An antibody against this site on a thioredoxin domain-containing protein from Bacteroidota has to suit several kinds of chemistry at once. A strand and the adjoining loop carry acidic side chains, a helix presents aromatic rings, and nearby loops mix a leucine with polar and charged groups. The problem is to cover the nonpolar surface while giving the polar groups suitable partners.

Target sequence: MEEWMINILQVRYKRNSVRRFHYLIILCLIFTGCESPKSNITNSDLHQAWQASLRDGKPIFIDFYTDWCRPCKVMDREVYSQQEIGDYLSNYYHAVKFNPEETKGVEAFGETFELDDGLGVNTFIYFATQSQFRGYPTAVILSSEGELLWFHTGYLTKGELLLALKSHN

Starting antibody Fv: VH: EVQLVESGAEVKKPGSSVKVSCKASGGLSNIPRLSWVRQAPGQGLEWMGGINPKSGTANYAQKFQGRVTITADRSTSTVYMELSGLRSEDTAVYYCARDAPPSKKNLSDLWGRGTLVTVSS VL: QSVLTQPPSASGTPGQRVTISCSGSSSKISFNLWYWYQQLPGTAPKLLIYRNDFRPSGVPDRFSGSKSGTSASLAISGLRSEDEADYYCATYNLVRRIWVFGGGTKLTVL

Predicted starting complex, target first:
């Protein structure tokens, strides 16, 4: 069993709401237009986020993910979908979703970052983590000048993420 | 099973050129980058340059810029390294190698056995 | 020409822990990825550590890599006689997309 599945089960068990969550899933299926909650980070344009950060001085929050990353999908559903997280990001950060396996090129921080054929990823993820990238998900906070303020590899609970966001704005 | 098979040892005169081949027995499609690394007798490893065999784009160490040319022939699954203006200090074993880091499918590196090139009068 | 500096030799006795250092110039080196290779006499190099601290399949966990600033270290715990070899650090520069090898360290197992 994947570690992220165990964490989801613990969260629901802690909340004593397993049956209520089940009812919500069933109700959503009945009304065909209802889906699981989605990430509140909707911007994928790092260049735009960087330019906005230069204008107002707010730091940049980057969610590095891939389409095959199960913990990334769980985090989108259980953490990045939370209104408190979305509100805090929109107020204090320029938030970006970044898939380094599918991003061929981007200009940010006075550099051009390309997909490296040997590494199989856009080199921005190594720039952003000061070469400490290890796997997905990876969350990073950068200053408007590209200075690494904080990063984390792996799943983050809502509480852990919110603490990090409040500590680095 | 992928192997890198290099051409045989060569003896060359100063001022001439050498062209070493490296054939990928499993084809070039699983080799995002291939490098040439040399080692003079009793000396360390020295990166010369590399190529993306799919695009044909190569880059070189500054020391070898202008003397080395790396090319790929996808139809024969072979990469070539040509070194011109040979000097006695170019006597070395020349390795071809698939670049580390490996992708998820390629967790280990891959090296040829090396080609001895001797430059003597 | 080596931008990466390694001690030319190192030694240890069976069972000991040995570290081999590798240092480079400052500034842009922080965007490099660090690698370690083992070379037995008369053979091609073998990858021990990639991307700072990952081990390829088949490399024992007594080999470990670490990175600090512009430097890297290879540690070998539980030293064995078969570990006697030459060890090279290498970096891959993410901006220029070039490799640089260290000068190598000859490890003797006493």
């Amino acid at each position: 069993m994947e570690e992220w599945m165990i964490n989801i089960l613990q969260v629901r068990y802690k909340r004593n709401s397993v049956r209520r969550f089940h009812y919500l899933i069933i109700l959503c299926l009945i009304f065909t237009g209802c889906e699981s909650p989605k990430s509140n980070i909707t911007n994928s344009d790092l260049h735009q986020a960087w330019q906005a950060s230069l204008r107002d001085g707010k730091p940049i929050f980057i969610d590095f993910y891939t389409d095959w990353c199960r913990p990334c999908k769980v985090m989108d559903r259980e953490v990045y979908s939370q209104q408190e997280i979305g509100d805090y990001l929109s107020n204090y950060y320029h938030a970006v979703k970044f898939n380094p396996e599918e991003t061929k090129g981007v200009e940010a921080f006075g550099e051009t970052f390309e997909l490296d054929d040997g590494l199989g990823v856009n080199t921005f993820i190594y720039f952003a983590t000061q070469s400490q990238f290890r796997g997905y998900p990876t969350a990073v906070i950068l200053s408007s000048e590209g200075e690494l303020l904080w990063f984390h590899t792996g799943y983050l609970t809502k509480g852990e993420l919110l603490l990090a966001l409040k500590s680095h704005n | 099973e992928v192997q890198l098979v290099e051409s045989g040892a060569e003896v060359k005169k100063p001022g001439s050129s050498v062209k070493v081949s490296c054939k990928a027995s499993g084809g070039l499609s699983n080799i995002p980058r291939l490098s040439w690394v040399r080692q003079a007798p009793g000396q360390g490893l020295e990166w010369m340059g590399g190529i993306n065999p799919k695009s044909g784009t190569a880059n070189y160490a500054q020391k070898f810029q202008g003397r080395v040319t790396i090319t790929a022939d996808r139809s024969t699954s072979t990469v070539y390294m040509e070194l011109s203006g040979l000097r006695s200090e170019d006597t070395a074993v020349y390795y071809c190698a698939r670049d580390a880091p490996p992708s998820k499918k390629n967790l280990s590196d891959l090296w040829g056995r090396g080609t001895l090139v001797t430059v003597s009068s | 020409q080596s931008v990466l500096t390694q001690p030319p030799s190192a030694s240890g006795t069976p069972g000991q822990r040995v570290t081999i250092s590798c240092s480079g110039s400052s500034s842009k080196i922080s965007f490099n990825l660090w690698y370690w290779y083992q070379q037995l006499p008369g053979t091609a190099p073998k990858l021990l550590i990639y991307r700072n601290d990952f081990r390829p399949s088949g490399v024992p966990d007594r080999f470990s890599g670490s990175k600090s600033g512009t430097s890297a270290s290879l540690a070998i715990s539980g030293l064995r006689s078969e570990d006697e070899a030459d060890y090279y650090c290498a970096t891959y520069n993410l901006v220029r997309r070039i490799w640089v090898f260290g000068g190598g360290t000859k490890l003797t197992v006493l």

The structures and effects described here come from a structure prediction model, and no binding was measured. HC and LC mark the antibody's heavy and light chains, each numbered sequentially from its first residue. Every trial is built on and compared with the working design, the best one so far.

The first trial is LC L33S, and predicted affinity decreases sharply. In the starting design, this CDR-L1 leucine rests against target L119, Y126 and S131. With serine, the model cannot place the antibody reliably, so there are no new contacts to read. A small hydroxyl side chain probably leaves the target's leucine and aromatic ring poorly covered.

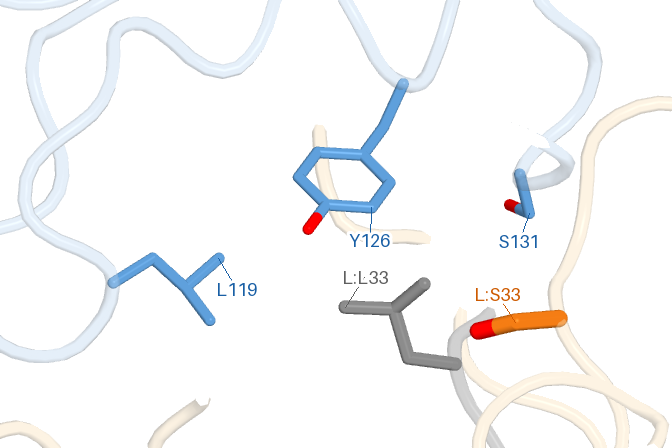
LC L33S beside target L119, Y126 and S131, with the old side chain in gray, the new one in orange and target residues in blue. Only one of the repeated predictions is pictured each time, with dashes for its possible hydrogen bonds; only those that persist from model to model count as bonds in the text.

LC Y92G + LC L94D is expected to reduce affinity greatly. In CDR-L3, LC Y92 lies against target D116 and hydrogen bonds to it, while LC L94 covers T123 and Y126 on the target helix. The variant has no dependable binding mode. Losing a ring and bringing a charge to the helix could each be costly, but the pair does not separate them.

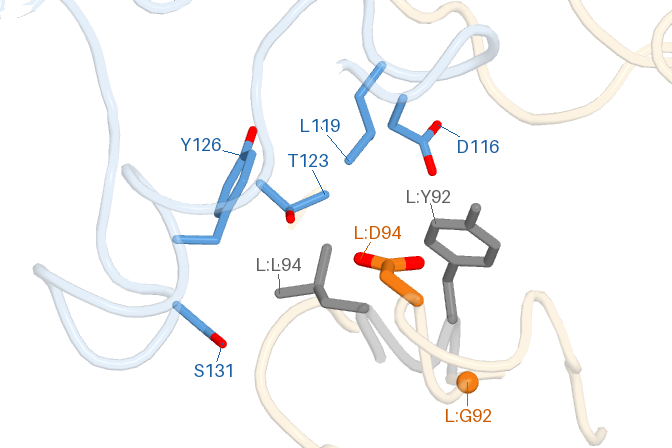
LC Y92G + LC L94D, overlaid on the earlier pose, with target D116, L119, T123, Y126 and S131.

With LC L33T, the antibody is much less likely to bind, by the model, and its placement is again uncertain. Threonine has a methyl group that serine lacks, yet it is still short and polar. Filling the space beside target L119 and Y126 seems to take more nonpolar reach.

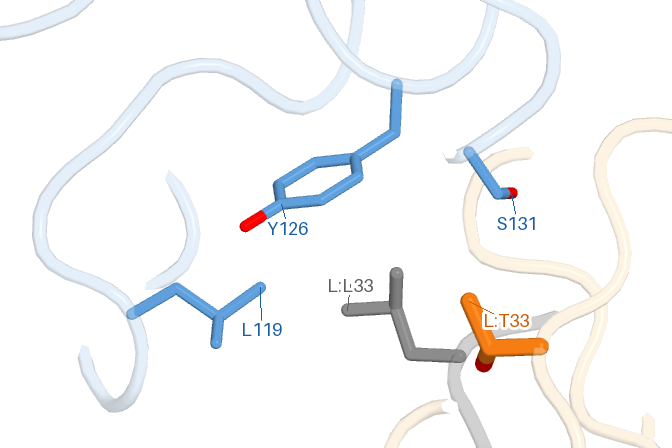
LC L33T with target L119, Y126 and S131.

Next comes HC L107E, for which predicted affinity increases. Neither leucine nor glutamate at this CDR-H3 position stays in contact with the target. Elsewhere in the loop, however, HC P102 now settles against target G118 and L119. The effect may therefore be indirect, through loop conformation, though the contacts do not show how. This variant becomes the working design.

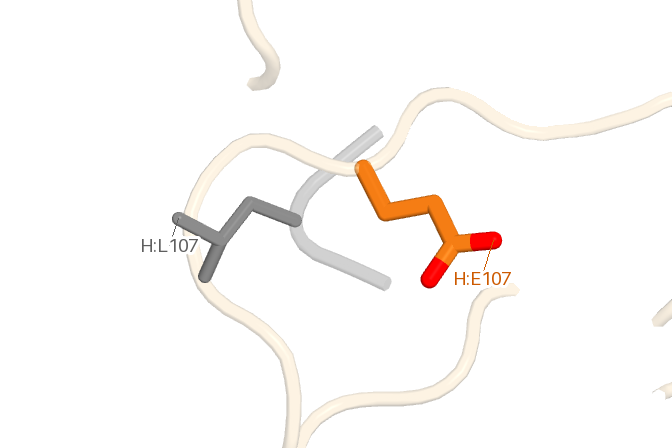
HC L107E, with no target residue near enough to be drawn.

HC A100G + LC R97N is expected to reduce affinity. LC R97, in CDR-L3, forms a salt bridge with target E114 and a hydrogen bond to the backbone of target L115. The shorter, neutral asparagine only grazes target D116. HC position 100 makes no lasting contact in either form, although glycine could loosen CDR-H3. HC P102 leaves target G118 and L119, and LC Y92 stops packing against target D116, while LC R51 gains contact with target L119. Either substitution could contribute, and the working design stands.

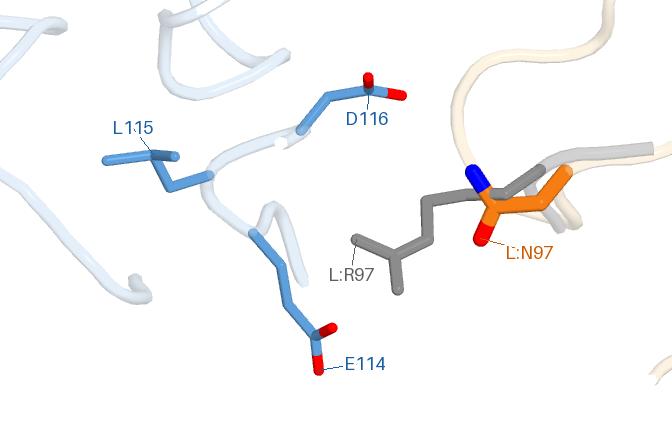
LC R97N with target E114, L115 and D116.

For HC P102V + LC D53E, predicted affinity falls steeply. The substitutions replace the proline lying on target G118 and L119 and lengthen the CDR-L2 aspartate that pairs with target R134. No trustworthy complex emerges. Valine stays nonpolar and glutamate stays acidic, so shape may be the issue, but neither can be singled out.

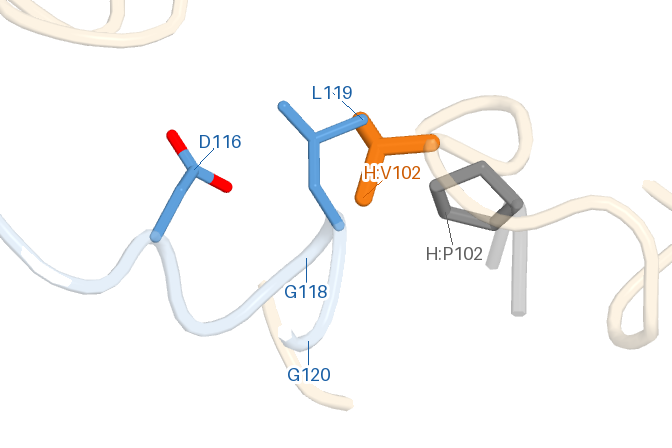
HC P102V, overlaid on the earlier pose, with target D116, G118, L119 and G120.

HC P102Q makes the antibody far less likely to bind, by the model. The fit against target G118 and L119 gives way to an unresolved binding mode, this time from one substitution. Proline offers a compact nonpolar ring and restrains the backbone. Glutamine does neither, and valine lacks the restraint too, so the ring plausibly helps shape CDR-H3.

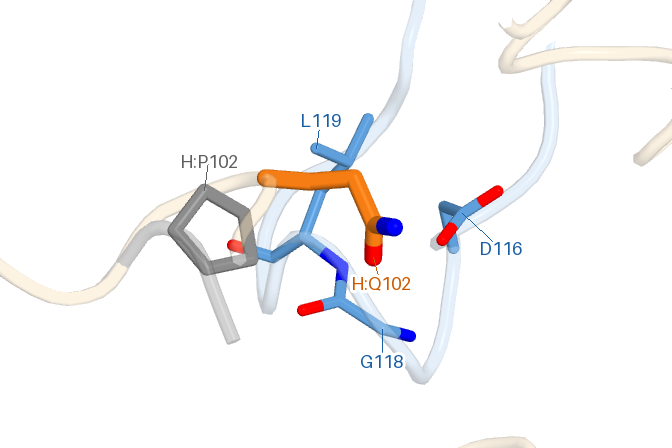
HC P102Q, overlaid on the earlier pose, with target D116, G118 and L119.

LC L94E brings a large decrease in predicted affinity. In the working design, the leucine covers target T123 and Y126, and its backbone hydrogen bonds to that threonine. The glutamate variant cannot be positioned with confidence. A carboxylate here would probably shed water without finding a positive partner, which may also apply to the earlier aspartate.

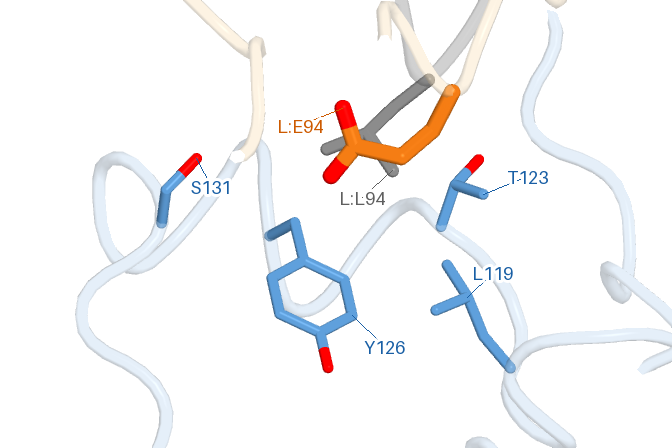
LC L94E with target L119, T123, Y126 and S131.

LC Y92S + LC L94G is expected to reduce affinity severely, and the model finds no settled arrangement. Serine keeps a hydroxyl but lacks the ring that carries it out to target D116. Glycine leaves no side chain to cover target T123 and Y126. Lost bulk is a reasonable explanation, although each position's share is unknown.

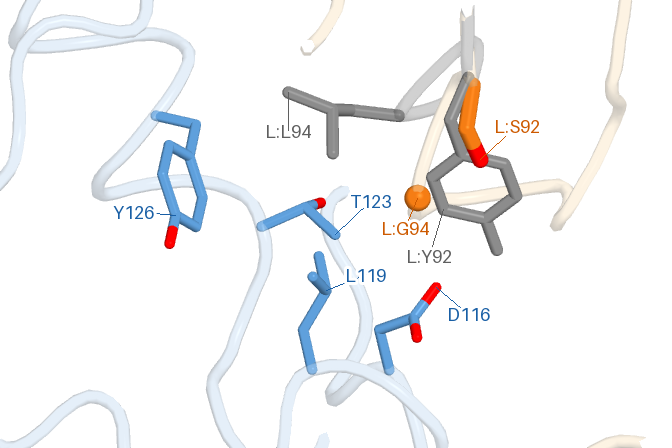
LC Y92S + LC L94G, overlaid on the earlier pose, with target D116, L119, T123 and Y126.

With LC R51V, predicted affinity drops markedly. This CDR-L2 arginine hydrogen bonds to target Y126, and the valine variant yields no reliable complex. Valine is short and has no side-chain donor, suggesting that this edge of the tyrosine suits a long, polar partner.

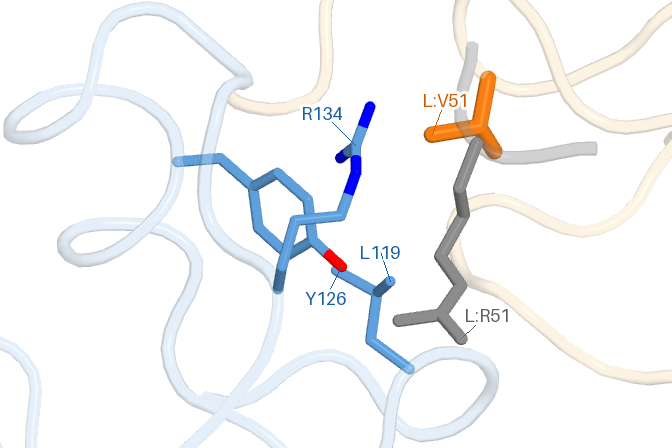
LC R51V with target L119, Y126 and R134.

The LC L33N + LC V95H variant is much less likely to bind, by the model. The leucine covers target L119 and Y126, whereas the CDR-L3 valine only brushes target E111 and F113. Where their replacements sit is unclear. The result fits the other polar substitutions at LC position 33, but the histidine's effect is not isolated.

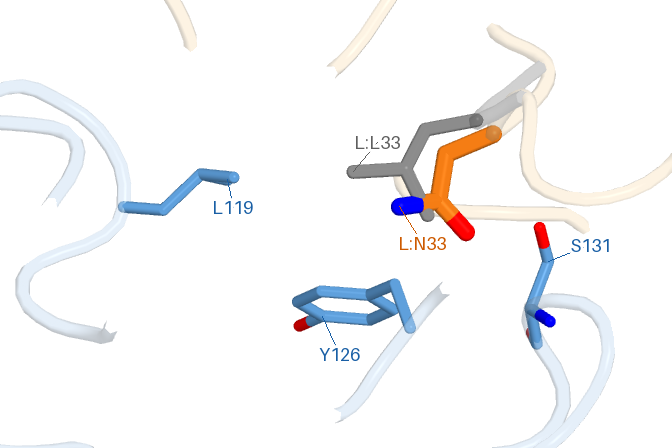
LC L33N, overlaid on the earlier pose, with target L119, Y126 and S131.

LC L94I is expected to enhance affinity greatly. Isoleucine keeps the backbone hydrogen bond to target T123 and the packing on target T123 and Y126, and it also reaches target F127. Meanwhile, LC F31 loses contact with target Q130. Isoleucine matches leucine in size but branches closer to the backbone, which appears to fit this helix better. The substitution joins HC L107E in the working design.

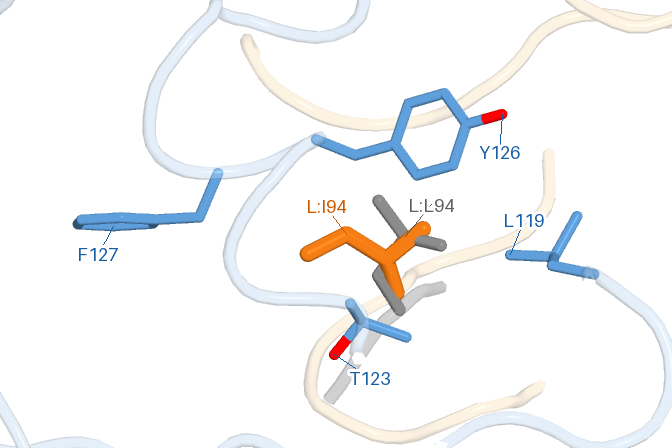
LC L94I with target L119, T123, Y126 and F127.

For LC D53Y, predicted affinity decreases. Tyrosine lies against target R134, but the aspartate's salt bridge is gone. LC F31 regains contact with target Q130, apparently without making up the difference. An opposite charge seems to serve this arginine better than an aromatic ring, so the aspartate stays.

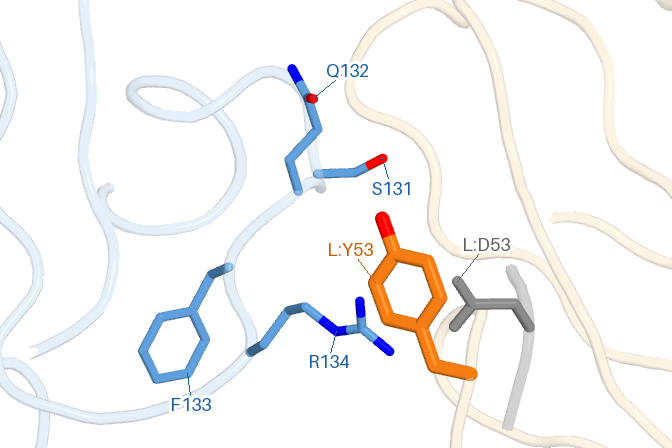
LC D53Y with target S131, Q132, F133 and R134.

HC P101M + LC S30R makes the antibody more likely to bind, by the model. In CDR-L1, the serine only skims target Q130 and S131. The longer arginine lies along target Q130 and forms a salt bridge with target E147, and LC F31 returns to the glutamine. In CDR-H3, neither HC P101 nor its replacement holds a contact at this stage. The arginine offers the more visible explanation, but an indirect effect of methionine cannot be excluded. Both are carried forward.

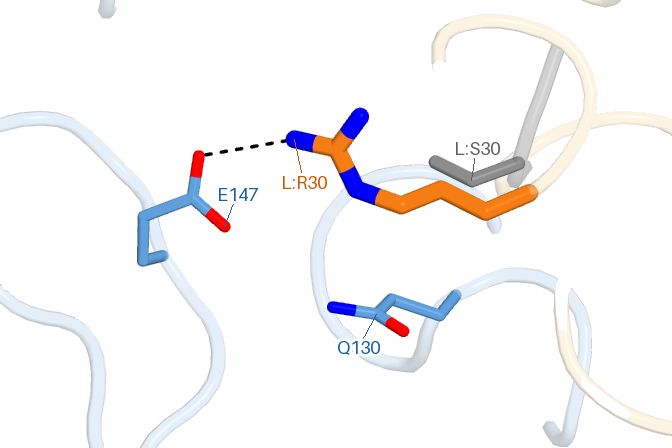
LC S30R with target Q130 and E147.

With LC L33S + LC I94M, predicted affinity decreases drastically, and the binding mode becomes uncertain. The pair replaces the leucine on target L119 and Y126 and the isoleucine on target T123, Y126 and F127. LC L33S alone gave a large drop earlier, so little can be concluded about methionine. The working design is unchanged.

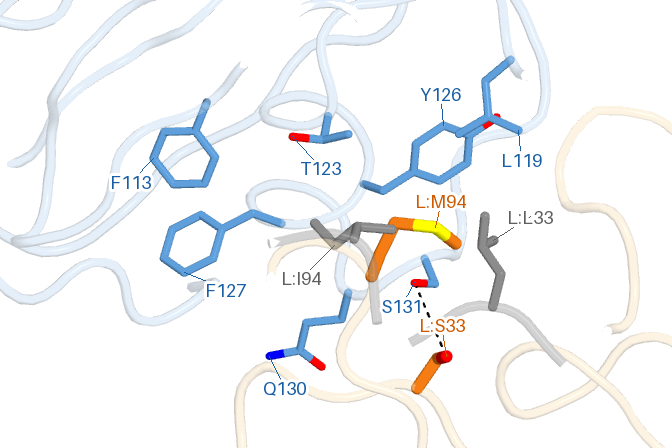
LC L33S + LC I94M with target F113, L119, T123, Y126, F127, Q130 and S131.

The best design overall carries HC P101M + HC L107E + LC S30R + LC L94I. Its interface is modelled with confidence, and its predicted affinity is far above that of the starting antibody.

Final sequence: VH: EVQLVESGAEVKKPGSSVKVSCKASGGLSNIPRLSWVRQAPGQGLEWMGGINPKSGTANYAQKFQGRVTITADRSTSTVYMELSGLRSEDTAVYYCARDAMPSKKNESDLWGRGTLVTVSS VL: QSVLTQPPSASGTPGQRVTISCSGSSSKIRFNLWYWYQQLPGTAPKLLIYRNDFRPSGVPDRFSGSKSGTSASLAISGLRSEDEADYYCATYNIVRRIWVFGGGTKLTVL

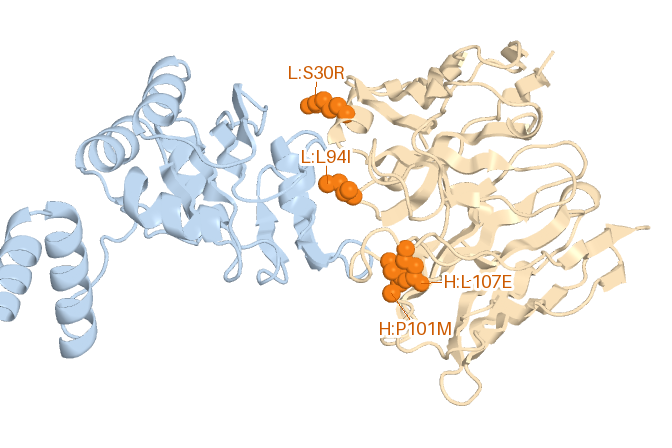
The whole final complex, with the target in pale blue, the antibody in pale orange and side chains that differ from the start as orange spheres.

The predictions favor closely fitted nonpolar side chains over target L119 and the helix bearing T123, Y126 and F127. That means leucine at LC 33, isoleucine at LC 94 and proline at HC 102, helped by glutamate at HC 107 away from the contact surface. LC R51 is also worth keeping, although its hydrogen bond is not among the final modelled contacts.

Around this patch, the model favors complementary polar groups, most clearly LC D53 opposite target R134. The final design also pairs LC R97 with target E114, LC R30 with target E147 and LC Y92 with target D116, though these positions were only changed alongside others. Untested support includes HC R33 and HC N52 at target D116 and D117, and LC F31 at target F127 and Q130.

The predictions argue against small polar residues at LC 33, a negative charge at LC 94, replacing HC P102, and trading LC R51 or LC D53 for an uncharged, largely nonpolar side chain.